# Mutating a minibinder against GroES

The target is the bacterial co-chaperonin GroES.

Target sequence: MGEVNIAPLGDRIIVKPIEREVMKSGIIIPDTAKEKPMEGEVVAAGPGKLGEKGERAPMDVKKGDKVLYGKYSGTEVKINDKNYLIMHQDDVLGIIK

Starting binder: SHPRPGESAQERANRLRNMRRTRRDIRYIERVIRSLRRGLVNGDPAETRAKIRELRAERRFNIALLRHLAA

A model of the two together, with the target as the first chain:
């Protein structure tokens, strides 16, 4: 299993999209959502959001978590010829248990 | 920034939104660095210098990301 060797900075995470139907997971999405929800796996997480005194807030999302996010959240990047997304932690709609 | 080949209106709108957020992050990092350099936050000088180096690296990352989004 390949690991991503790039550590995101701040409160950013790197997400590997999971190509499967979200509706099979039983997740209920509000009708007011502007974007189709997607599922992904967190492959790297940053040190936390920067505070005004230079401190870091703890991350709520960690490597290995399965997350729900909006289709257009974050930025597509290619790492070792594979597509990932870089997004902020607050772009995550939920953590799938 | 110019539309990318094959980019939909939604994709462009989200890319531009991400660019604005990245610019905001850069400005915030610059503000925190400035505050640390002025000594407005008490702390050990060596730890403060190390923090500033870390924040400058984070700023460089965000500038590179912004250029990627704008390309």
């Amino acid at each position: 299993m390949g690991e991503v060797n790039i550590a995101p900075l701040g409160d950013r995470i790197i997400v590997k999209p999971i190509e499967r139907e979200v509706m099979k997971s039983g997740i209920i999405i509000p009708d007011t959502a502007k974007e189709k929800p997607m599922e992904g796996e967190v492959v790297a997480a940053g040190p936390g959001k920067l505070g005004e005194k230079g401190e870091r807030a703890p991350m709520d999302v960690k490597k290995g978590d399965k997350v729900l996010y909006g289709k257009y959240s974050g930025t597509e990047v290619k790492i070792n010829d594979k597509n990932y997304l870089i997004m902020h932690q607050d772009d995550v709609l939920g953590i799938i248990k | 920034s110019h539309p990318r080949p094959g980019e939909s209106a939604q994709e462009r709108a989200n890319r531009l939104r991400n660019m604005r957020r990245t610019r905001r992050d850069i400005r915030y990092i610059e503000r925190v660095i400035r505050s640390l350099r002025r000594g407005l936050v008490n702390g050990d000088p060596a730890e403060t210098r190390a923090k500033i180096r870390e924040l400058r690296a984070e700023r460089r990352f965000n500038i590179a990301l912004l250029r990627h989004l704008a390309a």

Nothing here comes from a binding measurement; all structures and outcomes are predicted.

## Tyr28His and Val41Ile

With Tyr28His and Val41Ile, the binder's predicted affinity for the target rises, so this candidate becomes the template, the design that subsequent mutations build on.

In helix 1, Tyr28 hydrogen-bonds to the backbone of target Leu50 and Glu52. The smaller histidine ring keeps the Leu50 bond and still rests against both residues. Ile41, in the binder's loop, meets target Lys53 just as valine does, while binder Leu69 loses touch with target Thr75. These contacts don't explain the gain, and neither mutation can be credited alone.

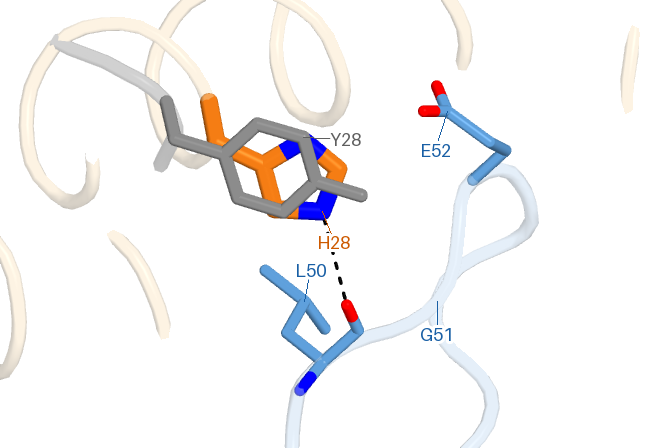
Tyr28His beside target Leu50, Gly51 and Glu52, with the old side chain gray, the new one orange and target residues blue. Only one of the repeated predictions is pictured each time, with dashes for its possible hydrogen bonds; some don't hold up in repeat predictions, and the text doesn't count them.

## Glu54Lys and Glu58Asp

Basically, Glu54Lys and Glu58Asp push predicted binding downward, and the template stays.

Both helix 2 glutamates form salt bridges with target Arg56, and Glu58 also leans on target Leu9. The mutant can't be placed reliably, so its contacts are unknown. Plausibly, lysine repels the arginine and the shorter aspartate struggles to reach it, but their effects can't be separated.

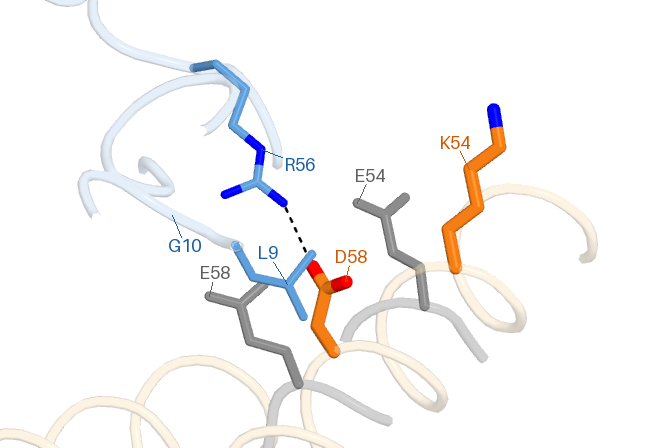
Glu54Lys and Glu58Asp near target Leu9, Gly10 and Arg56.

## Gln10Ala

With Gln10Ala in place, the binder is predicted to bind about as before, so we keep Gln10.

In the template, this helix 1 glutamine hydrogen-bonds to the backbone of target Lys34 and lies against Lys34 and Tyr72. Alanine retains only the Tyr72 contact, which suggests that the Lys34 interaction contributes little.

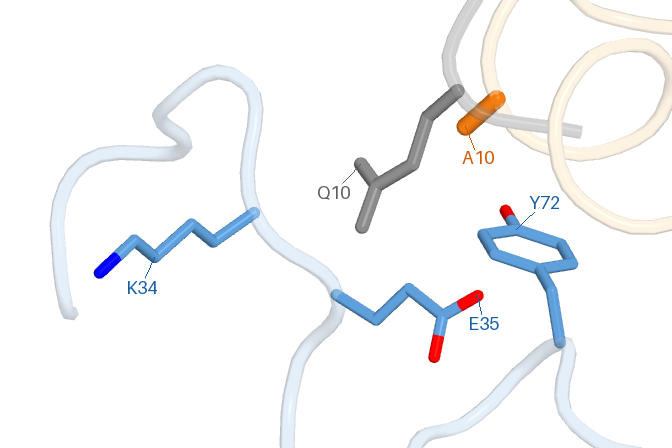
Gln10Ala with target Lys34, Glu35 and Tyr72.

## Ser35Lys

The modelled grip of the Ser35Lys variant tightens, making it the new template.

Ser35, in helix 1, has no lasting contact with the target. Lysine is long and positively charged, and it forms a salt bridge with target Glu52. That added charge pair is the likely source of the gain.

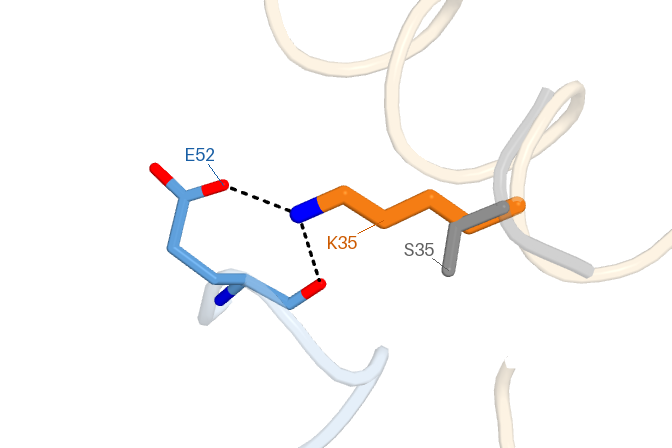
Ser35Lys next to target Glu52.

## Leu65Ile

With Leu65Ile, computed affinity rises, and the mutation is carried forward.

Leucine at this helix 2 position touches target Thr75. Isoleucine instead settles against target Arg12 and Ile86, while binder His68 picks up Thr75. The two side chains are the same size, so shape probably matters: branching nearer the backbone seems to suit the surface formed by Ile86 and the arginine's hydrocarbon stem.

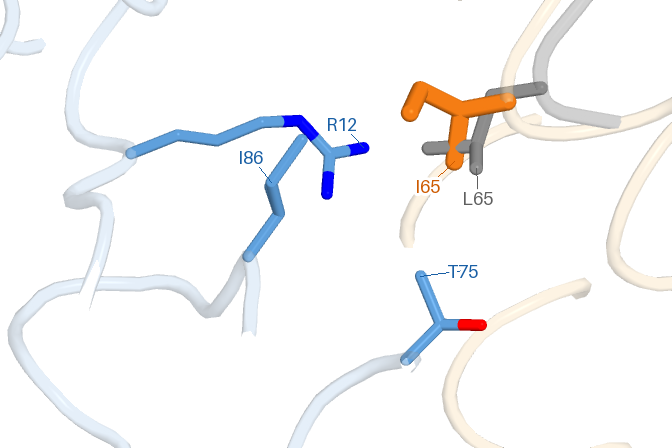
Leu65Ile among target Arg12, Thr75 and Ile86.

## Phe61Leu

Phe61Leu pushes predicted binding downward, so phenylalanine stays.

From helix 2, the aromatic ring covers target Pro8, Leu9 and Arg12, whereas leucine reaches only Leu9. Binder His68 also loses its contact with target Thr75 and its hydrogen bond to the Glu76 backbone. Being hydrophobic is apparently not enough here; the patch seems to need a broad side chain.

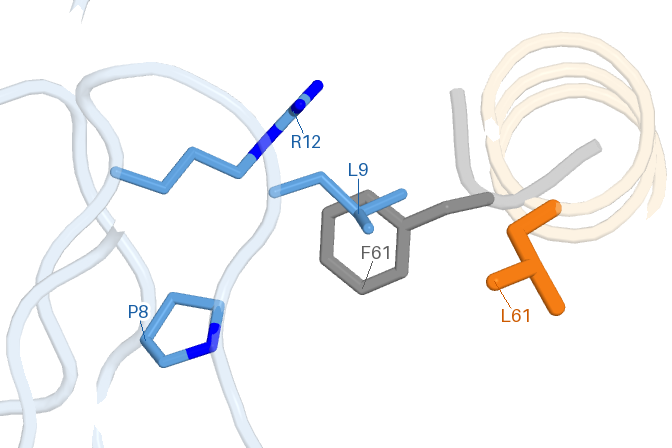
Phe61Leu against target Pro8, Leu9 and Arg12.

## Lys35Arg and Glu54Gln

Carrying Lys35Arg and Glu54Gln, the binder is expected to bind far less readily, and both are discarded.

Arginine keeps the positive charge but only grazes target Glu52, losing lysine's salt bridge. Neutral Gln54 gives up the bridge to target Arg56. Binder Lys51 loses its hydrogen bond to the target's Gly54 backbone, though it also escapes the like charge of Arg56, and binder Gln10 gains contact with target Glu35. The broken salt bridges probably drive the drop, in unknown proportions.

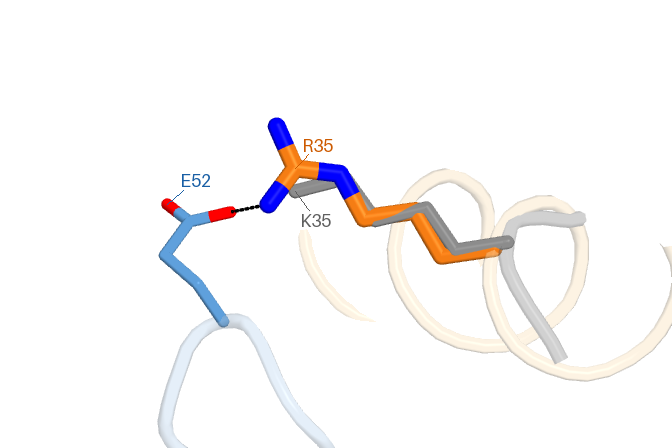
Lys35Arg next to target Glu52.

## Lys35Val

The predicted grip of the Lys35Val variant loosens, so the template keeps lysine.

Short, uncharged valine hardly reaches target Glu52, and a new contact between binder Lys51 and target Gly54 doesn't compensate. Of serine, lysine, arginine and valine, only lysine makes the salt bridge, which supports that pairing as the reason it helps.

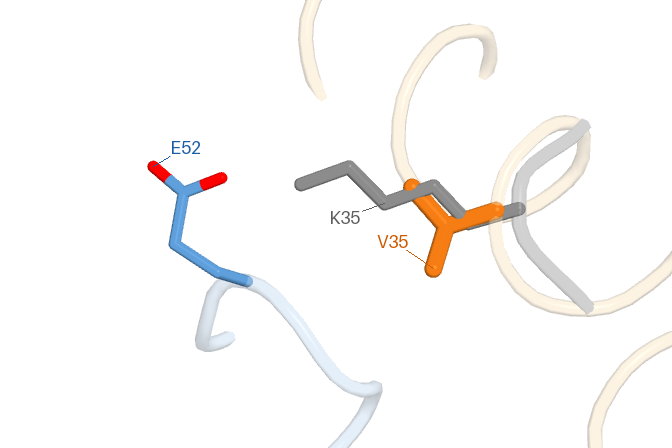
Lys35Val next to target Glu52.

## His28Asn

With His28Asn, computed affinity falls, and His28 remains.

Asparagine preserves the hydrogen bond to the target's Leu50 backbone but loses the ring's packing against Leu50 and Glu52. Elsewhere, binder Lys35 gains a hydrogen bond to the target's Glu52 backbone, binder Lys51 touches target Gly54, and binder His68 lets go of the target's Glu76 backbone. Since tyrosine and histidine both pack here, I'd infer that a ring supplies something the hydrogen bond alone cannot.

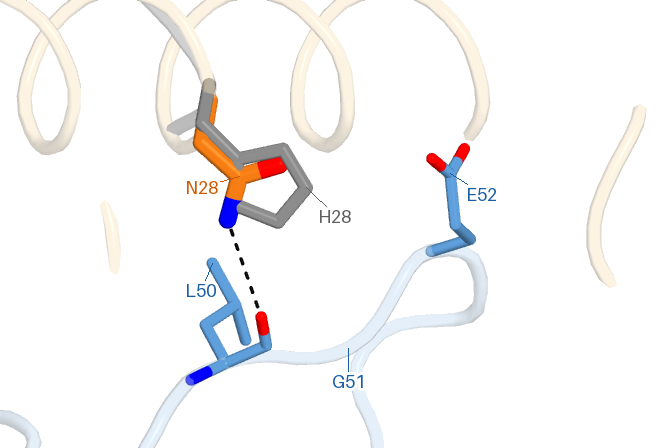
His28Asn beside target Leu50, Gly51 and Glu52.

## Ile29Val

Basically, Ile29Val pushes predicted binding upward, and this candidate takes over as the template.

Both side chains sit in helix 1 and touch target Leu50, with valine shorter by a methyl group. It may fit more comfortably, but the unchanged contacts don't reveal why it does better.

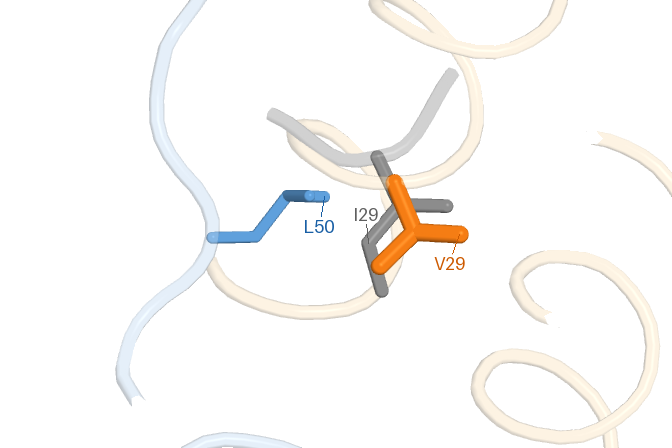
Ile29Val against target Leu50.

## Asn62Leu

Given Asn62Leu, the binder is predicted to bind much less readily, so the mutation is dropped.

Asn62, in helix 2, hydrogen-bonds to target Arg12. Leucine is similar in size but has no polar group to offer, and it merely brushes the arginine. The losses spread: binder Thr22 loses its own bond to Arg12, binder Asn18 its bond to the target's Gly74 backbone, and binder Phe61 its contact with target Pro8. Asn62 may therefore help seat both helices.

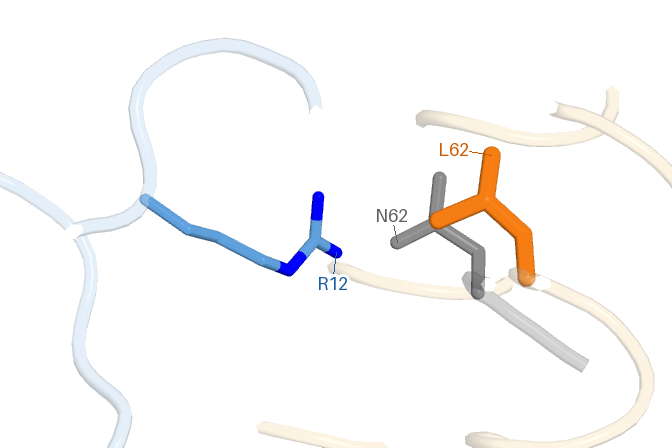
Asn62Leu next to target Arg12.

## Met19Ile and Asp44Ser

The modelled grip of the variant with Met19Ile and Asp44Ser loosens, leaving the template unchanged.

Neither position 19 in helix 1 nor position 44 in the loop makes steady contact with the target, before or after. Binder Arg31 even gains a salt bridge with target Glu52, so the contacts don't account for the decline.

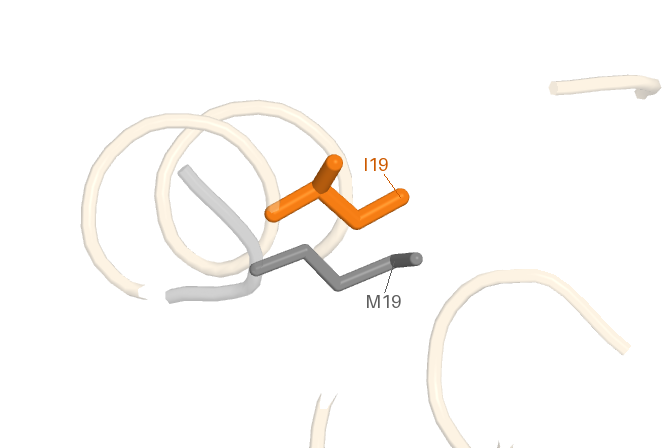
Met19Ile, with no target residue close enough to draw.

## Glu58Met

With Glu58Met, predicted affinity falls sharply, and we keep the glutamate.

Methionine still lies against target Leu9 and adds Gly10, but it cannot form the salt bridge with Arg56. Binder Val29 and Phe61 also lose target Leu50 and Pro8, respectively, while binder Lys51 is no longer near Arg56. This single mutation suggests that local hydrophobic packing is a poor substitute for the negative charge.

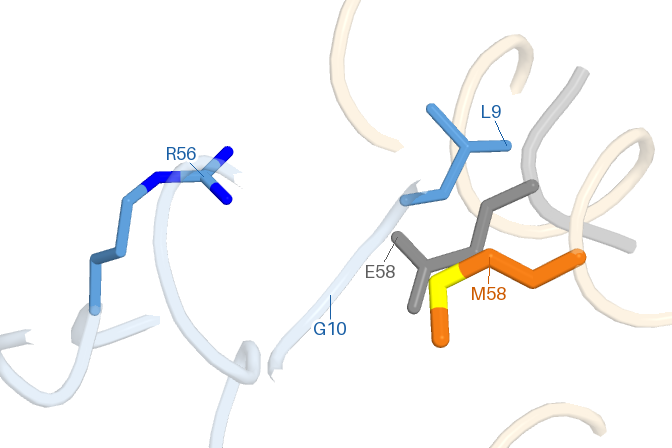
Glu58Met near target Leu9, Gly10 and Arg56.

## Asn42Pro

Asn42Pro leaves predicted binding about where it was and isn't adopted.

Neither residue at this loop position engages the target consistently. Proline restricts the backbone, which the loop seems to tolerate without benefit.

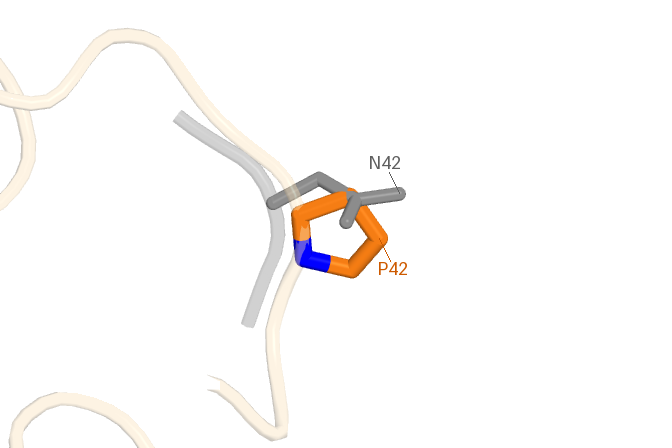
Asn42Pro, with no target residue within drawing range.

## Asn18Val

With Asn18Val introduced, the binder is expected to bind less readily, so Asn18 stays.

This helix 1 asparagine hydrogen-bonds to the backbone of target Gly74. Valine's side chain can't do that and only skims target Thr75. Binder Arg21 trades its salt bridge with target Asp91 for one with Asp11, binder Phe61 loses target Pro8, and binder His68 loses its hydrogen bond to Thr75. The Gly74 bond probably helps hold the binder in position.

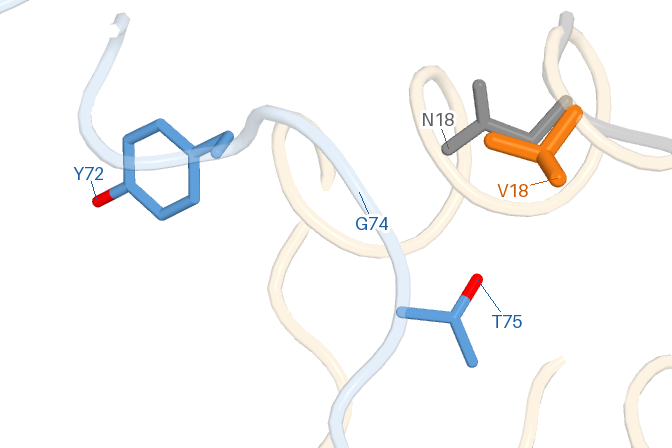
Asn18Val near target Tyr72, Gly74 and Thr75.

## Met19Ile

The computed grip of the Met19Ile variant neither tightens nor loosens appreciably, and the template keeps methionine.

Again, neither side chain has a stable target contact. This points to Asp44Ser, alone or in combination, as the cause of the earlier pair's decline, perhaps through an effect on the binder's loop.

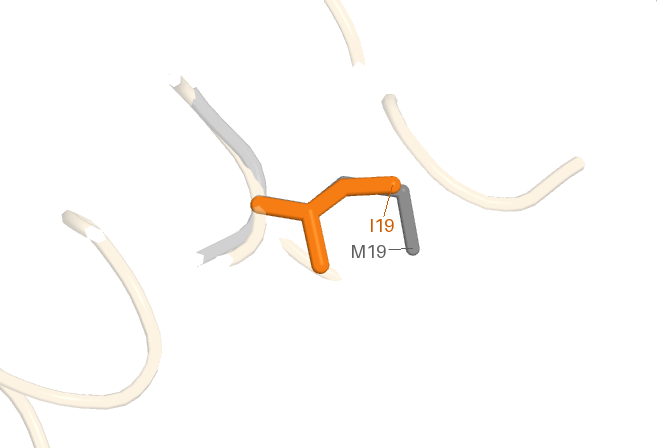
Met19Ile, without any target residue near enough to show.

## Asn42Pro and Thr48Ser

With Asn42Pro and Thr48Ser, predicted affinity stays roughly where it was, and neither is kept.

Position 42 in the loop and position 48 in helix 2 lack steady target contacts in both versions, which fits the neutral result.

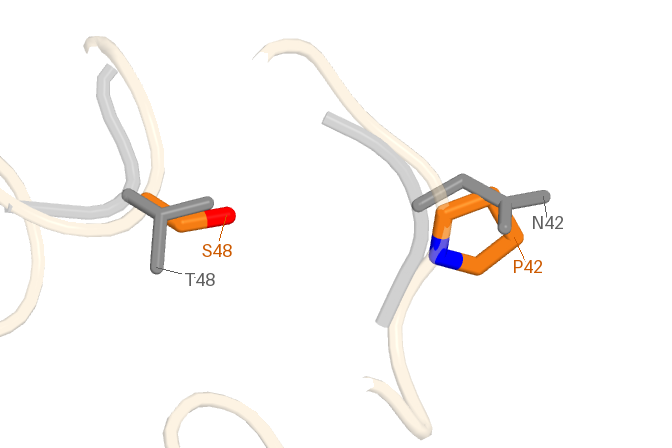
Asn42Pro and Thr48Ser, with no target residue close enough to draw.

## The resulting design

The best design is the template that combines Tyr28His, Ile29Val, Ser35Lys, Val41Ile and Leu65Ile. It is predicted to bind far better than the starting binder, with a confidently modelled interface.

Final sequence: SHPRPGESAQERANRLRNMRRTRRDIRHVERVIRKLRRGLINGDPAETRAKIRELRAERRFNIAILRHLAA

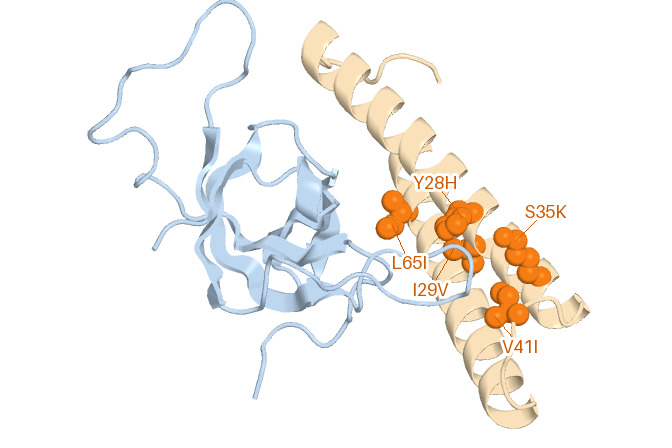
The whole final complex, with the target pale blue, the binder pale orange and side chains that differ from the start as orange spheres.

## What GroES wants from a binder

The predictions favor specific polar partners: binder Glu58 for target Arg56, Asn62 for target Arg12, Asn18 for the target's Gly74 backbone, and Lys35 for target Glu52. Hydrophobic replacements weaken predicted binding at each of these positions. Binder Glu54 also pairs with Arg56 and looks worth keeping, although it is only changed alongside other mutations.

For packing, they favor a ring at binder position 28 and valine at 29 against target Leu50, broad phenylalanine at 61 over target Pro8, Leu9 and Arg12, and isoleucine at 65 against target Arg12 and Ile86. Shrinking position 28 to asparagine or 61 to leucine is best avoided.

The model also pairs binder Arg21 with target Asp90 and Asp91, and binder Asp25 with target Arg12 and His88, though no mutation tests these. Binder positions 10, 19, 42 and 48 tolerate the substitutions tried, but Asp44 deserves caution even though it makes no steady contact with the target.